The target was a bacterial Rieske domain-containing protein.

Target sequence: MNEYPRRDFLKLTSQALLAASGFLGLGGLLHYLNFSTQPQPQTRFDLGPAADFPVGSRTLLPDVPALLVHGESGFSALSLVCPHLGCTIEHSSGDGLTCPCHGSSFDADGMVQRGPAKQSLRSLRVEVTGDDQLHLFLS

Starting nanobody, numbered sequentially along the chain: EVQLVESGGGLVQPGGSLTLSCAASGFTVSKYPMAWYRQAPGKKRELVAFIASSGITNYMDSVKGRFTISRDNAKNSVYLQMNSLRAEDTAVYYCAANRRGTDSQSWGQGTLVTVSS

Modelled complex:
Amino acid sequence: MNEYPRRDFLKLTSQALLAASGFLGLGGLLHYLNFSTQPQPQTRFDLGPAADFPVGSRTLLPDVPALLVHGESGFSALSLVCPHLGCTIEHSSGDGLTCPCHGSSFDADGMVQRGPAKQSLRSLRVEVTGDDQLHLFLS
Amino acid sequence: EVQLVESGGGLVQPGGSLTLSCAASGFTVSKYPMAWYRQAPGKKRELVAFIASSGITNYMDSVKGRFTISRDNAKNSVYLQMNSLRAEDTAVYYCAANRRGTDSQSWGQGTLVTVSS
């Protein structure tokens, strides 16, 4: 019985499988190392000219998400991420804010009024540049 | 020097309409956000509507669908079309130019709108 073609076939296929496994393992490792970092969260949002947000305005910024407020003392912002479980806060009647997930409510200044959230909405830093541009910061 | 002159206020019945005008001088209205504010007796002045330099408009909730802000660049003027007026719309209406976002708005003297039977 001639076993030579089967042994050569097994040797060649074994070498090919080892090479393919090594390539896939290295490719998988490189892919993991290249993508093991989460996408960096956007920490600064450029909102454009401050003049586009007149005194008294309350502007929803859905991409943050945040509420930009131009009060009498200047700009401020509230995170619209509910401190309970991270749902996006929605505008309710008047200037009030309500989490749709579990019904937490907040006043116009983001102060918690009714749970299950136990913390007020996070204040976000807003800066006006020398070029009269608004920058909003998550951190 | 910057001046804003409001006109078009008056007495109107509920459900009626008025058009407020704001003539500007000393600057070009198309380059800056323009706004209408109002102040009812015993209340704080409140933002009613604004038009950004881009042309995007925004309104307070109670006037959405009833009021329309617009501008006419050829006349260097801003308008507030007020429809379906209610007694709660009674106020002195002020035109404002927001030429710097943080520290100054130019204001007109105001025009009185009275909505009553």

All structures here were computed rather than measured, as was every verdict on whether a change strengthened, weakened or preserved binding.

In round 1, introducing N98→L/G101→R into the binder decreased its predicted affinity for the target. Both positions lie in the CDR3 loop, where a polar amide became a hydrophobic side chain and a glycine became a long, positively charged residue. Neither the start nor the variant could be placed on the target with confidence, so no contacts explained the drop. The starting design remained the current lead.

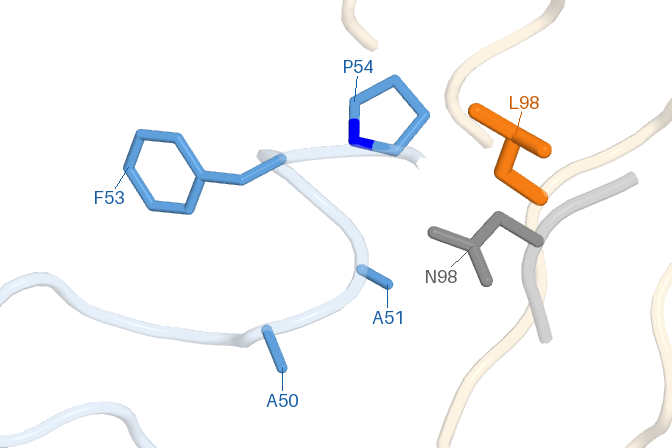
N98→L near target residues A50, A51, F53 and P54, with the old side chain in gray, the new one in orange and the target's residues in blue. Each close-up shows one of several predicted models, with close polar atoms joined by dashes; the text counts only contacts that most of the models share.

Round 2 evaluated G101→W, and this binder was predicted to bind more strongly than the current lead. Where the glycine version had no reliable placement, the tryptophan settled against the target's A50, F75, V128 and D132 and formed a hydrogen bond with D132. The first three are hydrophobic, so the broad indole ring probably anchored CDR3 by covering a patch that glycine, with no side chain, could not reach. This variant became the current lead.

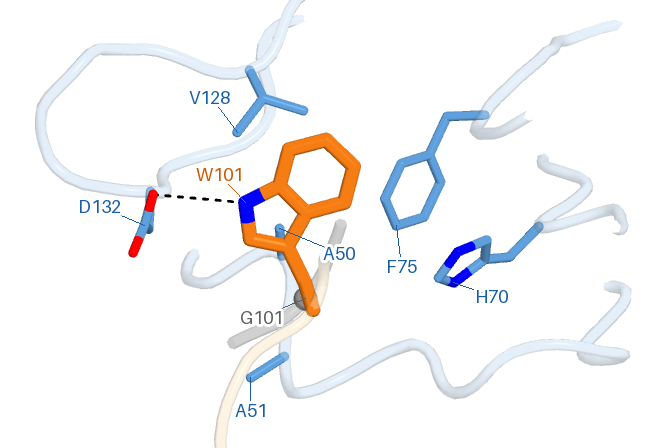
G101→W among the target's A50, H70, F75, V128 and D132.

For the N98→L variant in round 3, predicted binding was severely impaired. In the current lead, this CDR3 asparagine made a hydrogen bond to the backbone of target A51 and rested against target P54. With leucine there, no dependable binding arrangement emerged. Leucine is similar in size but has no polar group on its side chain, which suggested that the hydrogen bond mattered. N98 stayed.

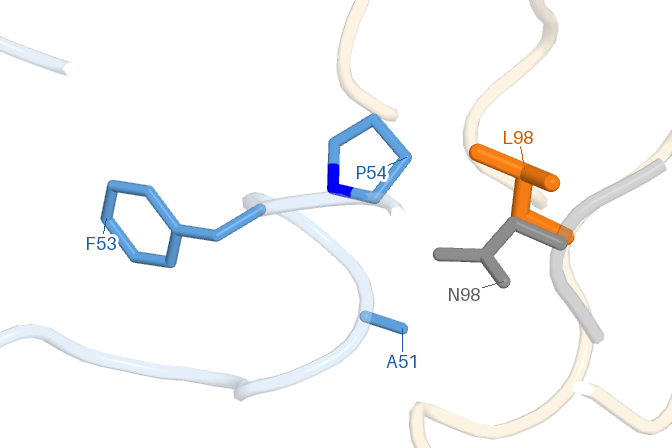
N98→L beside the target's A51, F53 and P54.

Putting F50→P into the binder in round 4 sharply decreased its computed affinity. F50, in CDR2, had laid its ring against the target's P54 and S57, whereas the proline variant could not be positioned reliably. Proline removes the aromatic surface and also constrains the backbone, and either effect could have been responsible. The change was dropped.

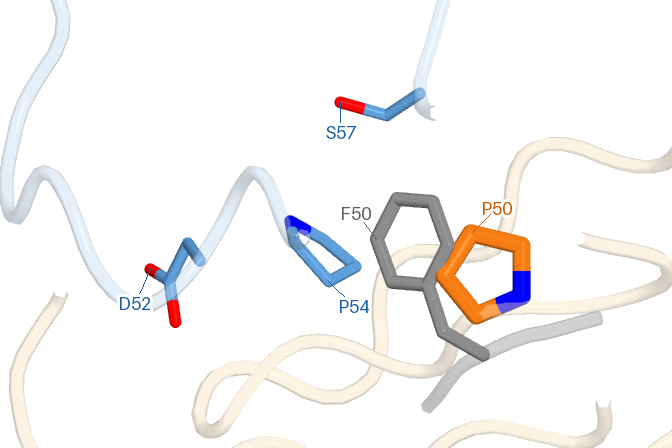
F50→P with target residues D52, P54 and S57.

Round 5 tested W101→L, giving a binder expected to bind more weakly than the current lead. The tryptophan had touched the target's A50, F75, V128 and D132, but with leucine the modelled complex became uncertain. Being hydrophobic was apparently not enough at this CDR3 position, perhaps because a short, branched side chain cannot span the patch as a flat ring can. W101 was retained.

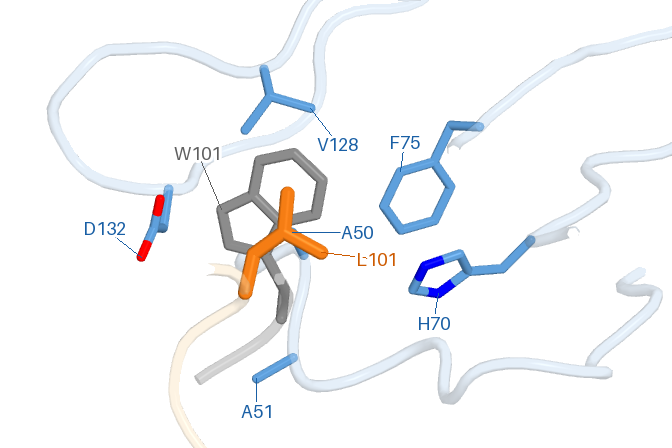
W101→L near A50, F75, V128 and D132 of the target.

In round 6, modelled binding of the F50→L/W101→F variant was greatly impaired. It removed the CDR2 ring that had met target P54 and S57, and it shrank the CDR3 ring, taking away the nitrogen that could donate a hydrogen bond to target D132. No convincing complex was obtained. Because the changes came together, the result did not show how either would fare alone, and neither was kept.

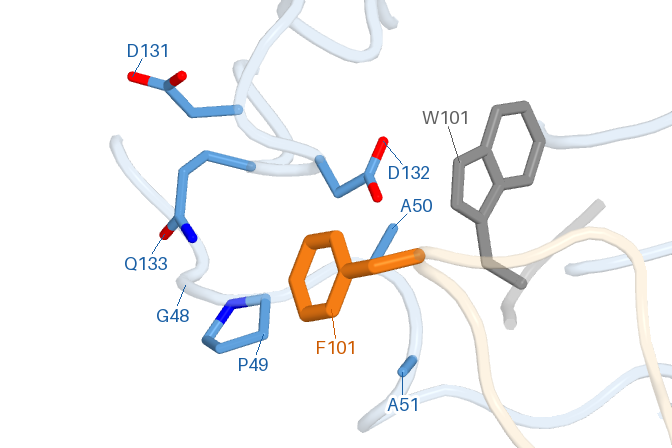
W101→F, with the variant laid onto the earlier design's pose, near target P49, A50, A51 and D132.

Introducing A52→H/N98→F in round 7 lowered predicted affinity by a wide margin. The binder's A52, in CDR2, had only grazed target D52, while N98 had bonded to the backbone of target A51 and leaned on target P54. With bulkier rings at both positions, the binder's placement was unresolved. Loss of the N98 hydrogen bond would fit round 3, although the histidine may have contributed too. The current lead stood.

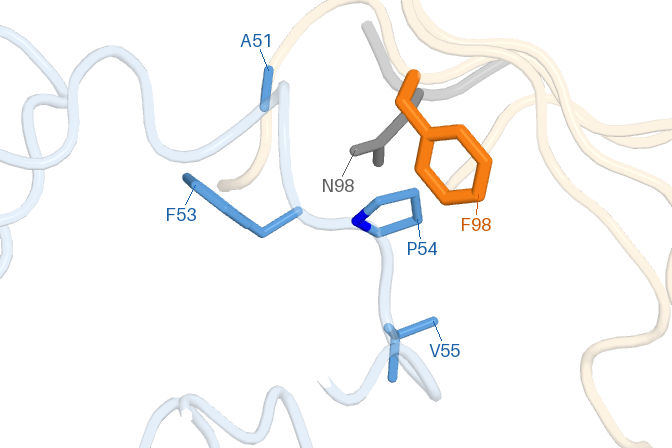
N98→F alongside the target's A51, F53, P54 and V55.

Round 8 evaluated A52→N/R99→F, and this binder was computed to bind more strongly than the current lead. In CDR2, asparagine sat against target D52, which alanine had hardly reached. In CDR3, R99 had made no consistent contact, and its replacement only brushed target A51. Their neighbours gained as well: the binder's S53 formed hydrogen bonds to target D52 through both backbone and side chain, and its R100 pressed against target D132. A better polar fit around D52 was a plausible explanation, but neither change was tested alone. Both were carried forward in the new lead.

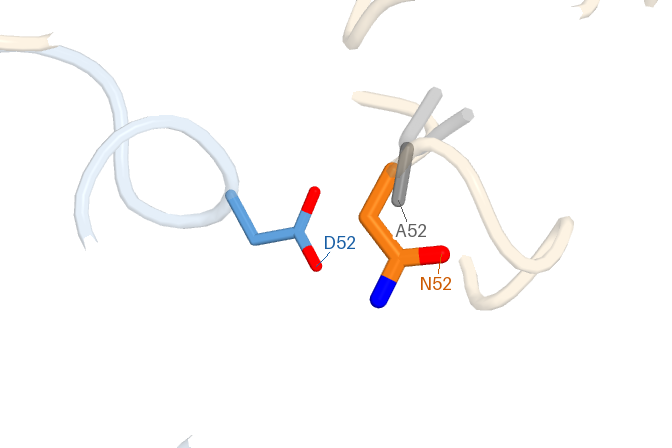
The binder's A52→N change next to the target's D52.

Predicted binding was impaired for the W101→G variant of round 9. The glycine backbone made a hydrogen bond to target D132, but the ring's contacts with target A50, F75 and V128 were gone. The binder's R100 also lost its packing and salt bridge with D132, and its S53 lost the backbone hydrogen bond to target D52. New contacts from binder D61 to target G94 and from binder N98 to target P54 apparently did not compensate. The tryptophan stayed.

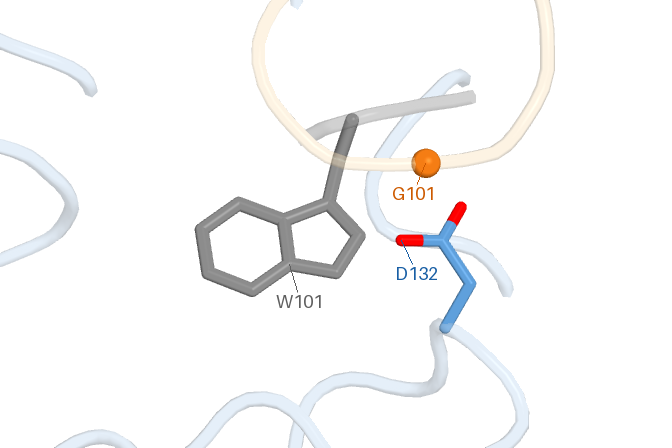
W101→G near target D132, with the old binder laid onto the new pose.

In round 10, bringing F50→S/N52→L into the binder greatly decreased its expected affinity. These CDR2 changes put a small polar group where a ring had covered target P54 and S57, and a hydrophobic one where an amide had met the acidic target D52. The variant had no trustworthy position on the target. Both changes looked chemically mismatched, though their effects could not be separated, and both were discarded.

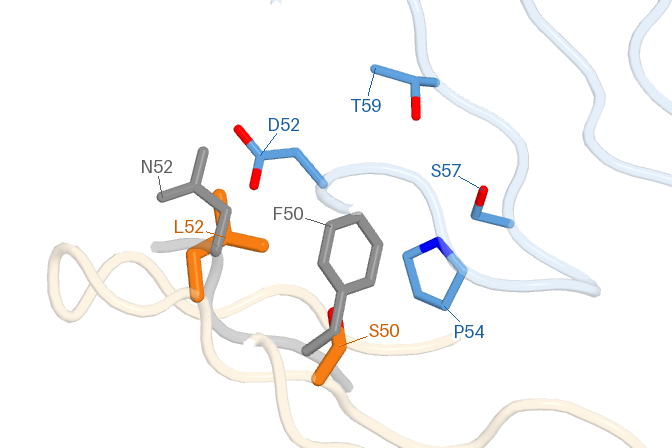
F50→S/N52→L with the target's D52, P54, S57 and T59.

Round 11 tried W101→Y, and the resulting binder was predicted to bind about as strongly as the current lead. Tyrosine kept the contacts with target A50, F75 and V128 and touched target H70 in place of D132. The binder's R100 also stopped packing against D132. Set beside the leucine and glycine results, this suggested that the patch favored a large aromatic ring without requiring tryptophan itself. With no clear gain, the current lead kept W101.

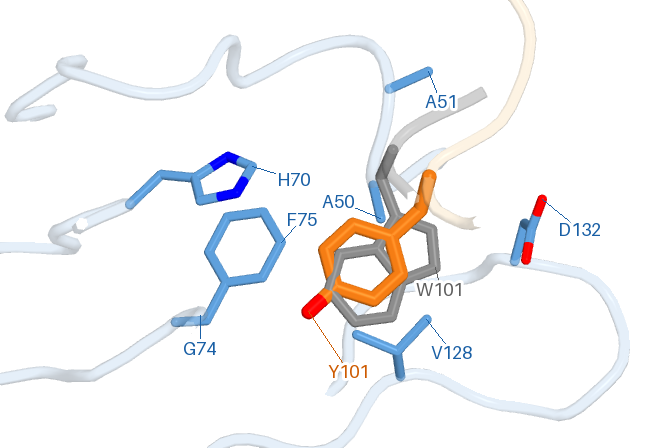
W101→Y among target residues A50, H70, F75, V128 and D132.

For the P33→A/Q105→T variant in round 12, computed binding was essentially unchanged. In CDR1, proline had contacted target A51 and D52, and alanine held on to D52 only. In CDR3, glutamine had skimmed target P54, and threonine made no lasting contact. Elsewhere, the binder's W101 picked up target H70 while its R100 lost packing with target D132. A small side chain seemed acceptable at position 33, and position 105 appeared peripheral. Neither change was adopted.

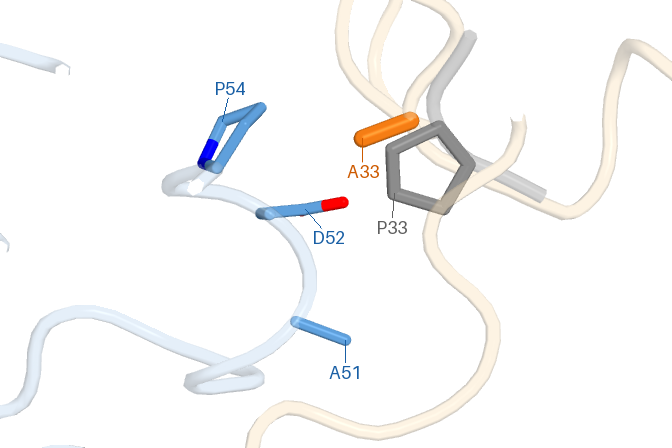
P33→A beside A51, D52 and P54 of the target.

Introducing F50→W in round 13 increased the binder's predicted affinity. Tryptophan preserved this CDR2 position's contacts with target P54 and S57 and added a hydrogen bond to the backbone of target D52. The binder's framework residue L47 also gained contact with P54, although R100 no longer packed against target D132. The likely advantage was that indole offers both an aromatic face and a hydrogen bond donor, while phenylalanine offers only the face. This variant became the current lead.

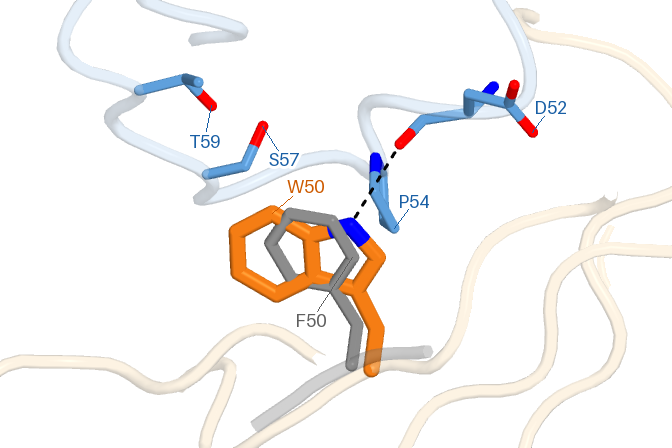
F50→W near the target's D52, P54, S57 and T59.

Round 14 evaluated S53→Y, and this binder was modelled as binding more weakly than the current lead. The CDR2 serine had held target D52 through both its backbone and its side chain, but tyrosine kept only the backbone hydrogen bond. Both residues carry a hydroxyl, yet tyrosine's sits at the far end of a ring, probably too far out to meet the same aspartate. S53 was retained.

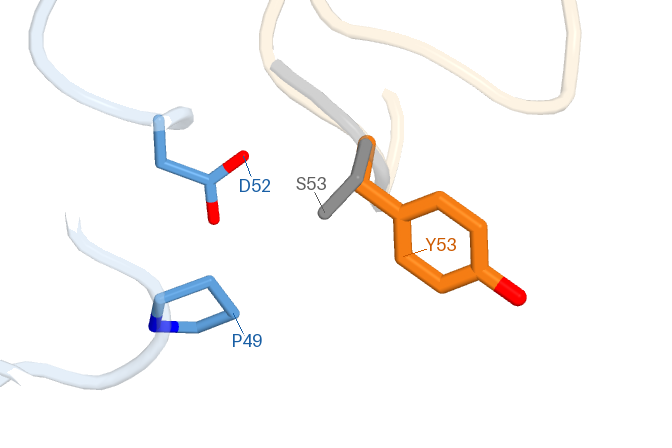
S53→Y with target residues P49 and D52.

In round 15, expected binding of the P33→R variant was heavily impaired. The compact CDR1 proline had nestled against target A51 and D52, and with arginine the binder could not be placed reliably. A positive charge near an aspartate might look attractive, but there may have been too little room for so long a side chain. The current lead was unchanged.

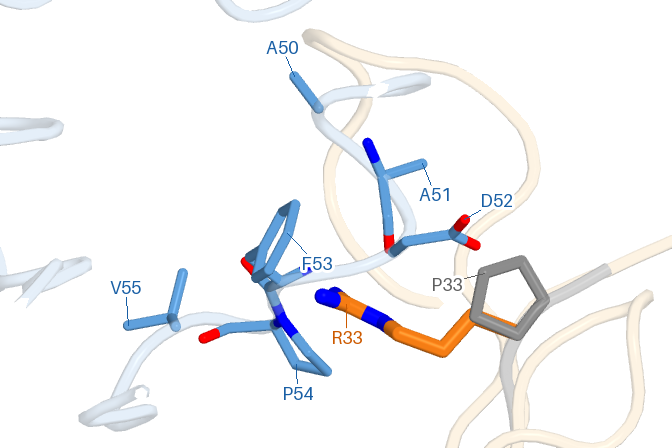
P33→R, with the variant laid onto the earlier design's pose, near target A51, D52, F53 and P54.

Making the P33→N change in round 16 steeply decreased predicted affinity. Proline's contacts with target A51 and D52 again gave way to an uncertain complex. Asparagine is much shorter than arginine, so the site may be intolerant of even modest extra reach or of a buried polar group. That reading also fitted the tolerance of alanine in round 12. P33 stayed.

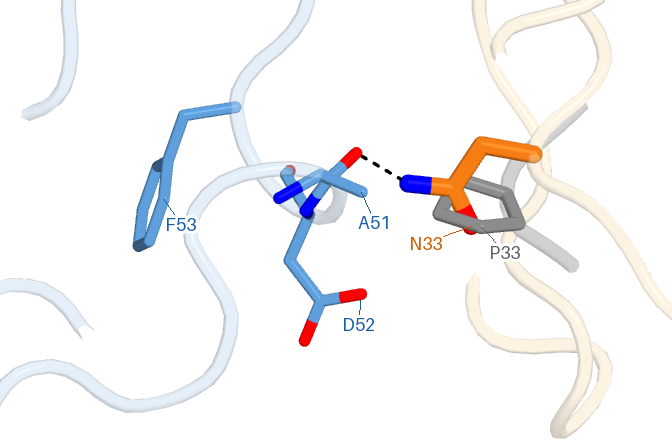
P33→N next to the target's A51, D52 and F53.

The best design overall was the lead from round 13, which carried F50→W/A52→N/R99→F/G101→W. Its predicted binding was far better than that of the start, and its interface was modelled with confidence.

Final sequence: EVQLVESGGGLVQPGGSLTLSCAASGFTVSKYPMAWYRQAPGKKRELVAWINSSGITNYMDSVKGRFTISRDNAKNSVYLQMNSLRAEDTAVYYCAANFRWTDSQSWGQGTLVTVSS

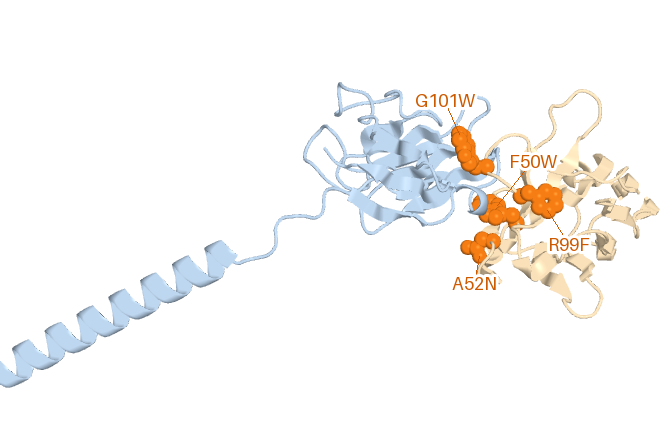
The whole final complex, with the target in pale blue, the binder in pale orange and the side chains that differ from the start as orange spheres.

Against this target, the predictions favor two large aromatic anchors. At binder position 101, tryptophan or tyrosine covers the target's A50, H70, F75 and V128, while leucine and glycine fall short. At binder position 50, they favor tryptophan, which lies against target P54 and S57 and bonds to the backbone of D52. Every variant without an aromatic ring there fared far worse, though only proline was tested alone.

Around these anchors, the predictions favor compact side chains on the binder: asparagine at 98 to bond with the backbone of target A51, serine at 53 to bond with target D52, and proline or alanine at 33. Asparagine at 52 also appears to suit D52, although its benefit was seen only together with F99. In the final model, further support comes from salt bridges joining binder R100 to target D132 and binder K44 to target E72. The binder's Y37, L47 and D61 meet the target's V55 backbone, P54 region and H91 respectively, but none of these supporting positions was varied. The predictions argue against giving up either aromatic anchor, making position 98 hydrophobic, putting a bulky ring at 53, or placing a longer polar or charged side chain at 33.